An aspartate in a loop is the most distinctive residue of this site on a bacterial histidine phosphatase family protein. In the starting antibody Fv, the light chain packed around it, hydrogen-bonded to it and even placed another negative charge beside it. All structures and binding effects described here were predicted by computer, not measured.

Target sequence: MADDQPPSAPVVIYLTRHAEKNSGPDPALSERGLLRARNIATMLRRAGIAHIYATPFRRAHQTAEALALRMSLTVESYDPGAQAAFARHLLALGGNALVVGHTDTLPELISLLGGTPGMPFLETDFDRVYQLVVAADGLVTTTLLASLP

Starting design: VH: EVQLQESGPSLVKPSQTLSLTCSVTGDSVTLHYWSWIRKFPGNKLEYMGYINFLGKTSYHPSLKSRISITRDTSKNQHYLQLSSVTTEDTATYYCANDIVRYWGEGTLVTVSA VL: DIVLTQSPATLSVTPGDSVSLSCRASQSIDISFHWYQQKSHESPRLLIKYIRMRASGIPSRFSGSGSGTDFTLSINSVETEDFGMYFCQQRDPGNVTFGGGTKLEIK

Predicted starting complex, target first:
């Protein structure tokens, strides 16, 4: 039956914490954070990213902006309080995505996607880039990569 | 509209197992995190644990040896079991979803000989 | 293992006053910090999620602010329906804790 033929290519979702930030409420990225954001853009430039999501915080949006500019994509906000619905949305997209979240929200989102979050984040962990490969049969493979400083 | 309703005994004897049911309407137990929270005399709230969208559980460390949270997707319910209860387990028990966005009405459980 | 310390324990006010409730965390919190209200004989309800985002149906006189370890719930022009208990909460995966509460009562 035609509806039993899932897409032949897997969907790949990349998830990372926002990069290094200044202090204060809703801070912007620091100079180190802006450099890391540019390095993430370089890292993912050939990953086929078609969708970019960030929580509605300045540091999360700014982490994704370099890749968004390079790929002529918009950074879309997502609600970190509705991650079950967001996970379902990501799995139904049919294209690769970058998602920027936080130390206290990403492990749950990775688990909701069927991935393996591994060790808890330390406050200084800014370089984790999770690659989740979602196969046509629903099997999810998690690989933990690192972004350059 | 999501609605949550706790049910179970209001009196449990020490050393027995406390068993509560949360009945969910307006959403599916397979779509969200489902949590149990209790409020002790004196207004202290304790987050007991959850069962997530994939059926995976996480429990408060002090309760880990005594607690079990499960679900029945065909009945759209989730359950709390707390074994070996003492009078210190007397509290109002609530079920809740996600970031504790919707709470049930709560059910007072007294542990007394 | 994040401890949330709320102050004051009790806040006595006259309707129309503006108040601030404090919650201090033992460790820095990114965004998963929330405020709940519980009126007498009712279940708690979510007021503010993710530090500053009002939950659906919450009046604009409620606002949240803060970062790191210091968080504040502000109520602008307290109404008689606002009296009750207020709890802060943090949610880290596998580590959800509540503050001890602040009672808002009529003077």
């Amino acid at each position: 039956m035609a509806d039993d033929q899932p897409p032949s290519a897997p969907v790949v979702i990349y998830l990372t914490r926002h990069a290094e930030k200044n202090s204060g409420p809703d801070p912007a990225l620091s100079e180190r954070g802006l450099l890391r954001a540019r390095n993430i853009a370089t890292m993912l430039r050939r990953a086929g990213i078609a969708h970019i999501y960030a929580t509605p915080f300045r540091r999360a949006h700014q982490t994704a902006e370099a890749l968004a500019l390079r790929m002529s994509l918009t950074v879309e906000s997502y609600d970190p309080g509705a991650q079950a619905a967001f996970a379902r949305h990501l799995l139904a997209l049919g294209g690769n995505a970058l998602v920027v979240g936080h130390t206290d929200t990403l492990p749950e989102l990775i688990s909701l996607l069927g991935g393996t979050p591994g060790m808890p984040f330390l406050e200084t962990d800014f370089d984790r880039v999770y690659q989740l490969v979602v196969a046509a049969d629903g099997l999810v493979t998690t690989t933990l990569l690192a972004s350059l400083p | 509209e999501v609605q949550l309703q706790e049910s179970g005994p209001s009196l449990v004897k020490p050393s027995q197992t406390l068993s509560l049911t949360c009945s969910v309407t307006g959403d599916s137990v397979t779509l969200h995190y489902w949590s149990w929270i209790r409020k002790f005399p004196g207004n202290k709230l304790e987050y007991m644990g959850y069962i997530n969208f994939l059926g995976k559980t996480s429990y408060h460390p002090s309760l880990k040896s005594r607690i079990s949270i499960t679900r029945d997707t065909s009945k759209n319910q989730h359950y709390l079991q707390l074994s070996s209860v003492t009078t210190e387990d007397t509290a109002t028990y609530y079920c809740a979803n996600d970031i504790v966005r919707y709470w049930g009405e709560g059910t007072l459980v007294t542990v007394s000989a | 293992d994040i401890v949330l310390t709320q102050s004051p324990a009790t806040l006595s006010v006259t309707p129309g006053d503006s108040v601030s409730l404090s919650c201090r965390a033992s460790q820095s919190i990114d965004i998963s910090f929330h405020w709940y209200q519980q009126k007498s004989h009712e279940s708690p309800r979510l007021l503010i999620k993710y530090i500053r985002m009002r939950a659906s149906g919450i009046p604009s006189r409620f606002s949240g602010s803060g970062s790191g370890t210091d968080f504040t719930l502000s109520i602008n022009s307290v109404e008689t329906e606002d009296f009750g208990m207020y709890f802060c909460q943090q949610r880290d995966p596998g580590n959800v804790t509540f503050g001890g509460g602040t009672k808002l009562e009529i003077k």

Antibody residues are marked HC (heavy chain) or LC (light chain), and unmarked ones, like that aspartate, Asp104, belong to the target. Numbering is sequential along each chain.

## Variant 1: LC position 92

LC Asp92→Ser replaced a CDR-L3 residue with no lasting target contact. The variant scored level with the start, which remained the running best. The serine made no steady contact either. Elsewhere, LC Ser67 gained a hydrogen bond to the Gly24 backbone, while some heavy-chain packing and the LC Arg91 salt bridge to Glu108 disappeared.

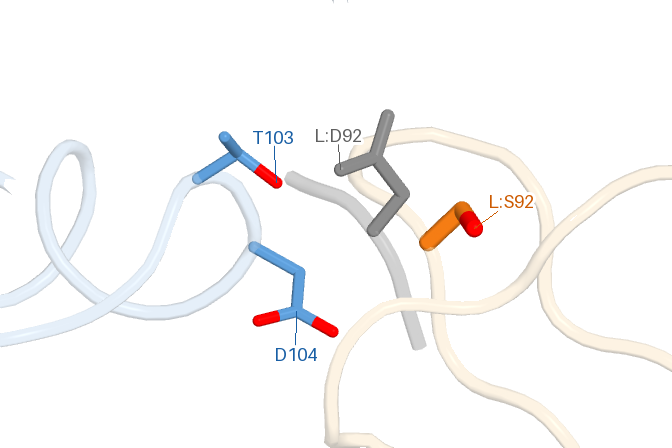
LC Asp92→Ser near Thr103 and Asp104, with the old side chain gray, the new one orange and target residues blue. Throughout, dashed lines are the polar contacts of just the one model drawn; a bond that most other predictions lack is treated as absent in the text.

## Variant 2: HC 33 and LC 52

HC Tyr33→Lys came with LC Arg52→Phe. The tyrosine had hydrogen-bonded to Glu108 and packed against it and Leu112. The arginine had paired with Asp26 and hydrogen-bonded to the Pro56 backbone.

Together they came out ahead in the prediction, becoming the running best. HC Lys33 formed a salt bridge with Glu108, and LC Phe52 rested against Phe57. Either the charge pairing or the aromatic packing could have supplied the gain.

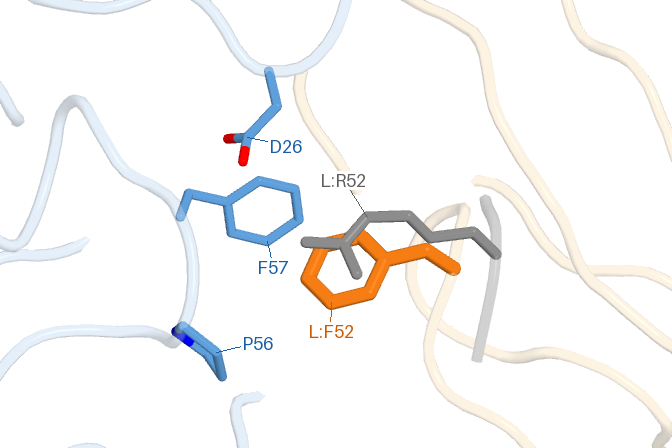
LC Arg52→Phe beside Asp26, Pro56 and Phe57.

## Variant 3: LC 30, 32 and 50

The swaps were LC Asp30→Asn, LC Ser32→Asn and LC Tyr50→Pro. The aspartate had a salt bridge to Arg59 and hydrogen bonds to His102 and Thr103, while the serine bonded to Asp104. The tyrosine lay over Pro80 and Gly81, bonding to the Pro80 backbone.

This variant scored far below the running best and could not be placed reliably on the target. Neutralizing the acid or putting a rigid proline in CDR-L2 may have been responsible.

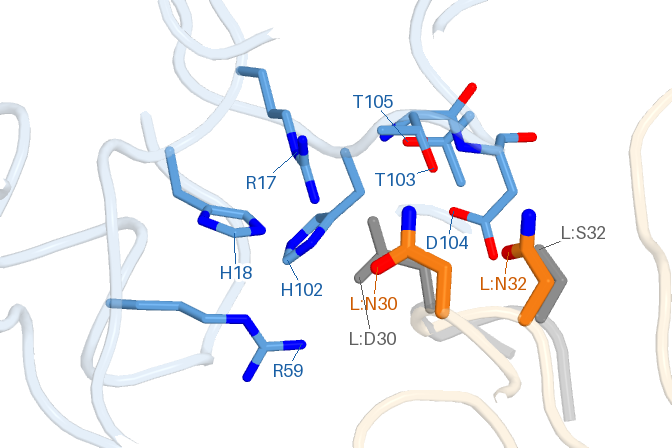
LC Asp30→Asn and LC Ser32→Asn laid onto the earlier pose, near Arg59, His102 and Asp104.

## Variant 4: CDR-H1 and CDR-L1

HC Leu31→Ser, LC Ile31→Phe and LC Ser32→Asn were combined. The leucine had grazed Ala84, the isoleucine had nestled among Phe57, Pro80, His102 and Thr105, and LC Ser32 had held Asp104.

Predicted binding hardly moved, so none was kept. HC Ser31 hydrogen-bonded to Arg88, LC Phe31 packed against Phe57, His102 and Asp104, and LC Asn32 found no steady partner. Gains and losses may have cancelled.

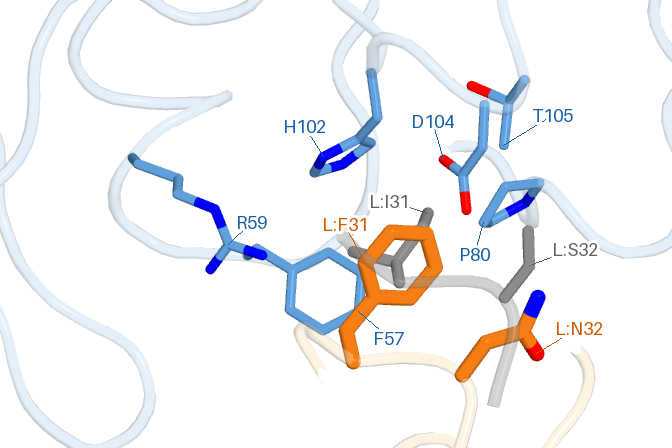
LC Ile31→Phe and LC Ser32→Asn among Phe57, Pro80, His102 and Asp104.

## Variant 5: LC 52 and 93

LC Phe52→Leu and LC Pro93→Ser changed residues that leaned on Phe57 and Asp104, respectively. The result was roughly a tie, and the running best stood. The leucine touched Asp26 and Phe57, while the serine lost hold of the target. Nonpolar contact with Phe57 may therefore be enough, even without a ring.

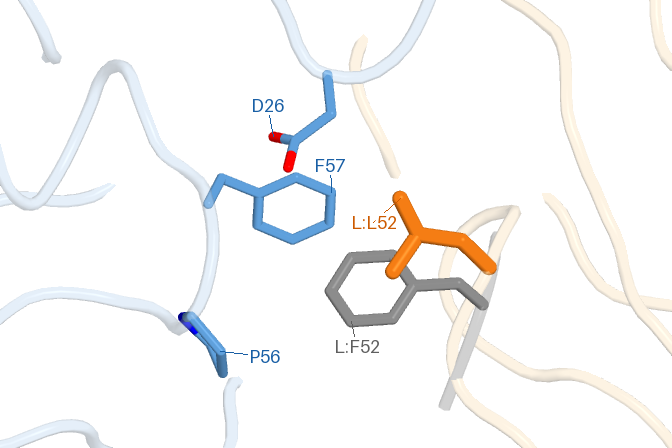
LC Phe52→Leu with Asp26, Pro56 and Phe57.

## Variant 6: A histidine and two asparagines

HC Asp98→His joined LC Ser32→Asn and LC Pro93→Asn. The aspartate had no regular partner, and the other two touched Asp104. This combination scored about the same and was not carried forward.

HC His98 hydrogen-bonded to the Gly81 backbone, LC Asn32 kept contact with Asp104, and LC Asn93 bonded to the backbone from Thr103 to Thr105 and at Glu108. However, LC Lys49 lost its salt bridge to Asp79, and LC Tyr50 its bond to Pro80. Those losses, plus the cost of stripping water from polar groups, may have offset the new bonds.

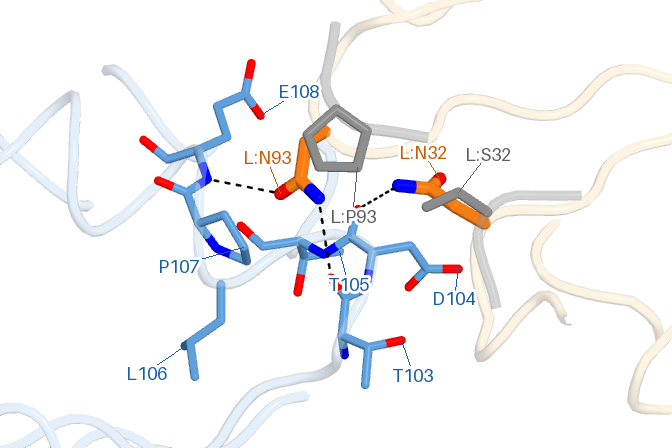
LC Pro93→Asn and LC Ser32→Asn along Thr103 to Glu108, with the old binder laid onto the new pose.

## Variant 7: HC 32 and 99

HC His32→Trp enlarged a residue with no stable contact, and HC Ile99→Thr replaced one that brushed Gly81. The pair was predicted to weaken binding and was dropped. The tryptophan only skimmed Gly81 and Ala82, while the threonine packed against Gly81. These contacts do not explain the loss.

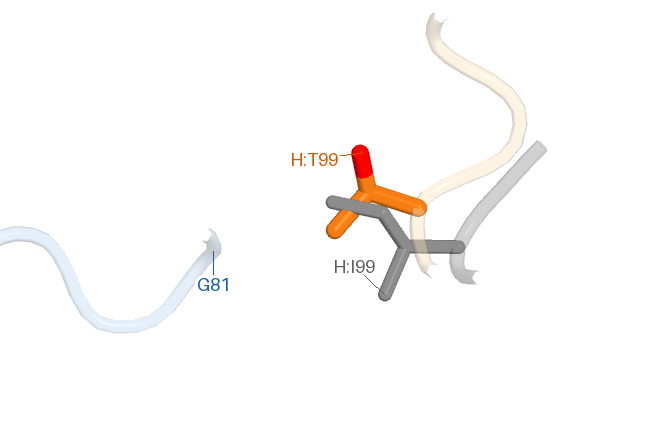
HC Ile99→Thr next to Gly81.

## Variant 8: HC 98 and LC 50

HC Asp98→Tyr, at a position without steady contacts, accompanied LC Tyr50→Val, which removed the ring covering Pro80 and Gly81. The variant fell far behind in the prediction, with no dependable binding pose. A short valine, whose side chain cannot hydrogen-bond, may have served that loop poorly, though the added heavy-chain bulk could also be at fault.

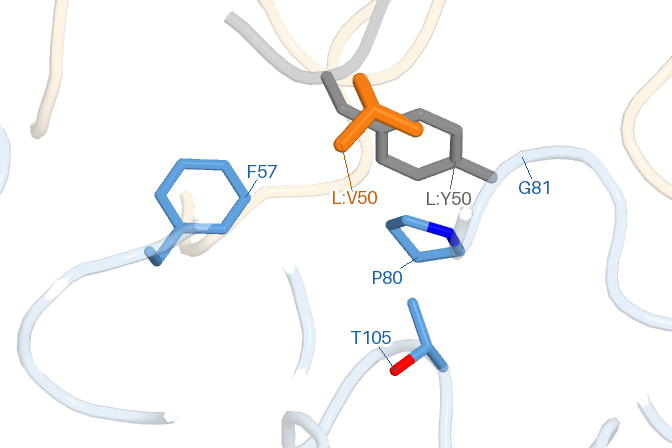
LC Tyr50→Val near Phe57, Pro80, Gly81 and Thr105.

## Variant 9: LC position 92 again

LC Asp92→Ser returned, now on top of variant 2, where the aspartate still lacked a lasting contact. It scored above the running best and was kept. The serine had no steady partner either, so contacts leave the gain unexplained. Since this swap was neutral in variant 1, its effect apparently depended on the surrounding design.

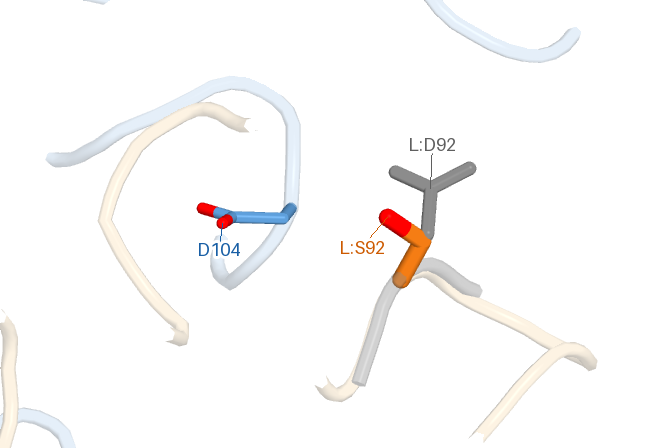
LC Asp92→Ser near Asp104.

## Variant 10: HC position 53

HC Phe53→Tyr added a hydroxyl to a CDR-H2 ring resting on Leu112. The prediction was essentially unchanged, and the running best stayed. Tyrosine made the same contact, suggesting that the shared ring did the work.

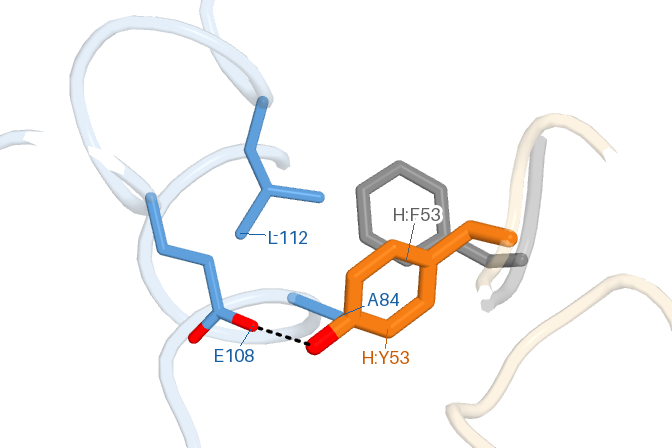
HC Phe53→Tyr beside Ala84, Glu108 and Leu112.

## Variant 11: HC 99 and LC 50

HC Ile99→Leu was paired with LC Tyr50→Asn. The isoleucine had just reached Gly81, while the tyrosine covered Phe57, Pro80 and Gly81 and bonded to the Pro80 backbone.

The variant scored on a par with the running best and was set aside. The leucine settled against Gly81, and HC Leu31 regained Arg88. The asparagine touched Pro80 and hydrogen-bonded to the Gly81 backbone, so a smaller residue may suffice here if it still bonds to this loop.

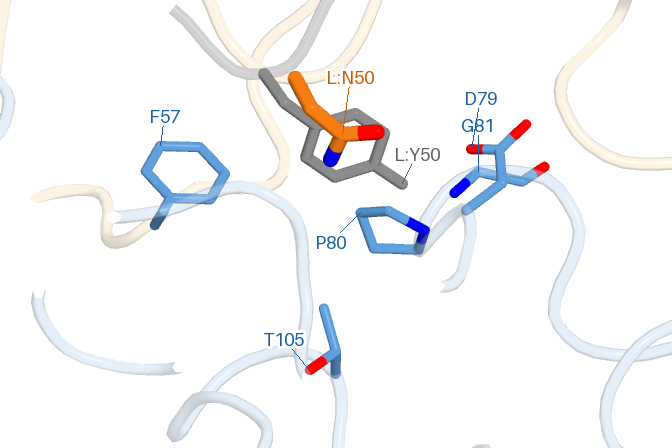
LC Tyr50→Asn with Phe57, Asp79, Pro80 and Gly81.

## Variant 12: HC 53 with LC 30 and 91

HC Phe53→Tyr reappeared alongside LC Asp30→Glu and LC Arg91→Thr. The phenylalanine had rested on Leu112, the aspartate had paired with Arg59, and the arginine no longer had a steady partner.

The trio was predicted to strengthen binding and became the running best. LC Glu30 switched the salt bridge to Arg17 and hydrogen-bonded to His18 and Thr103. HC Tyr53 bonded to the Leu112 backbone, and LC Thr91 made no lasting contact. Glutamate's longer reach is a plausible cause, though it was never tested alone.

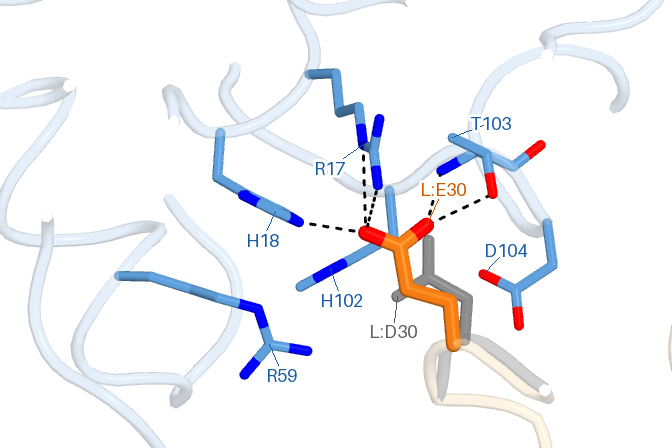
LC Asp30→Glu among Arg17, His18, Arg59, His102 and Thr103.

## Variant 13: LC 31 and 50

LC Ile31→Arg replaced the side chain tucked among Phe57, Pro80, His102 and Thr105, while LC Tyr50→Phe took the hydroxyl from the residue bonded to Pro80. Predicted binding weakened sharply, and no trustworthy pose emerged. Burying a charge in that largely nonpolar patch was probably costly, and losing the hydroxyl may have contributed.

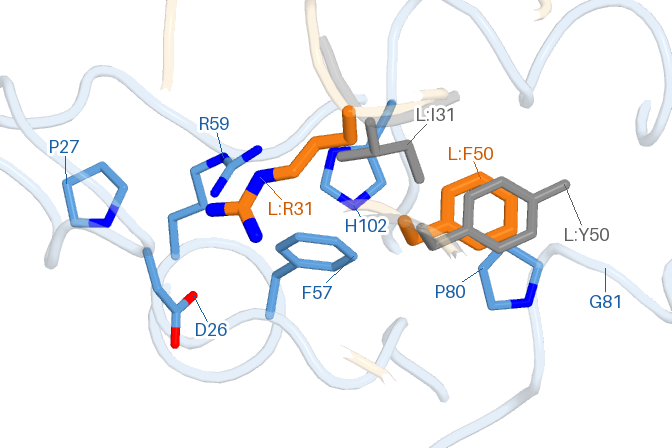
LC Ile31→Arg and LC Tyr50→Phe laid onto the earlier pose, near Phe57, Pro80, Gly81 and His102.

## Variant 14: HC 53 with LC 30 and 52

HC Tyr53→Arg, LC Glu30→Leu and LC Phe52→Glu each altered a charge. The tyrosine had touched Leu112, the glutamate had paired with Arg17, and the phenylalanine had covered Pro56 and Phe57.

The design scored far below the running best, and its placement was uncertain. It put charges at two nonpolar contacts and a greasy residue at a polar one, any of which could explain the drop.

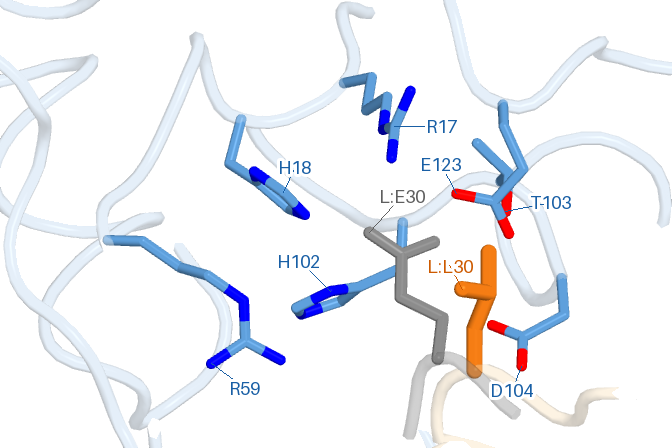
LC Glu30→Leu near Arg17, His18, Arg59 and His102.

## Variant 15: HC 54 and 100

HC Leu54→Phe and HC Val100→Gly changed two residues without persistent target contacts. They came out ahead in the prediction and were kept. HC Phe54 reached Ser111 and Leu112, while the glycine made no steady contact. The larger ring probably extended the packing on that helix, although glycine could have helped by loosening CDR-H3.

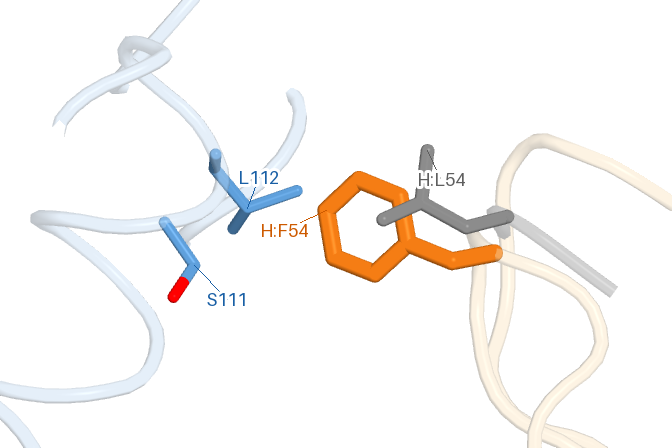
HC Leu54→Phe beside Ser111 and Leu112.

## What the predictions favor

Variant 15 was the best overall, scoring far above the start with a confidently modelled interface. It carried HC Tyr33→Lys, HC Phe53→Tyr, HC Leu54→Phe and HC Val100→Gly, plus LC Asp30→Glu, LC Arg52→Phe, LC Arg91→Thr and LC Asp92→Ser.

Final design: VH: EVQLQESGPSLVKPSQTLSLTCSVTGDSVTLHKWSWIRKFPGNKLEYMGYINYFGKTSYHPSLKSRISITRDTSKNQHYLQLSSVTTEDTATYYCANDIGRYWGEGTLVTVSA VL: DIVLTQSPATLSVTPGDSVSLSCRASQSIEISFHWYQQKSHESPRLLIKYIFMRASGIPSRFSGSGSGTDFTLSINSVETEDFGMYFCQQTSPGNVTFGGGTKLEIK

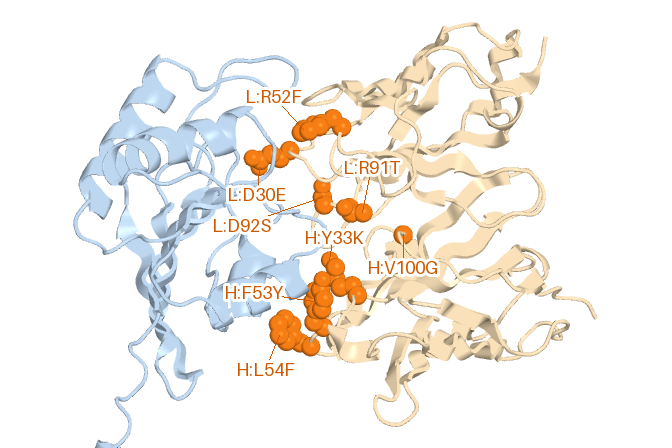
The final complex, with the target pale blue, the binder pale orange and side chains that differ from the start as orange spheres.

The light chain carried most of the interface. There the predictions favor an acid at LC 30, with glutamate reaching Arg17 and His18, and nonpolar residues at LC 31 and LC 52 around Phe57. LC 50 appears to need both packing and hydrogen-bonding ability for the Pro80 loop. LC Ser32 on Asp104 and LC Lys49 on Asp79 add polar contacts, though each was lost in a variant that held level.

On the heavy chain, the favored design offers Glu108 a positive charge from HC 33 and covers Leu112 with aromatic rings at HC 53 and HC 54.

The warnings are tentative, because they all come from combined swaps. The predictions argue against removing the acid at LC 30, placing proline, valine or phenylalanine at LC 50, and introducing charges at LC 31, LC 52 or HC 53.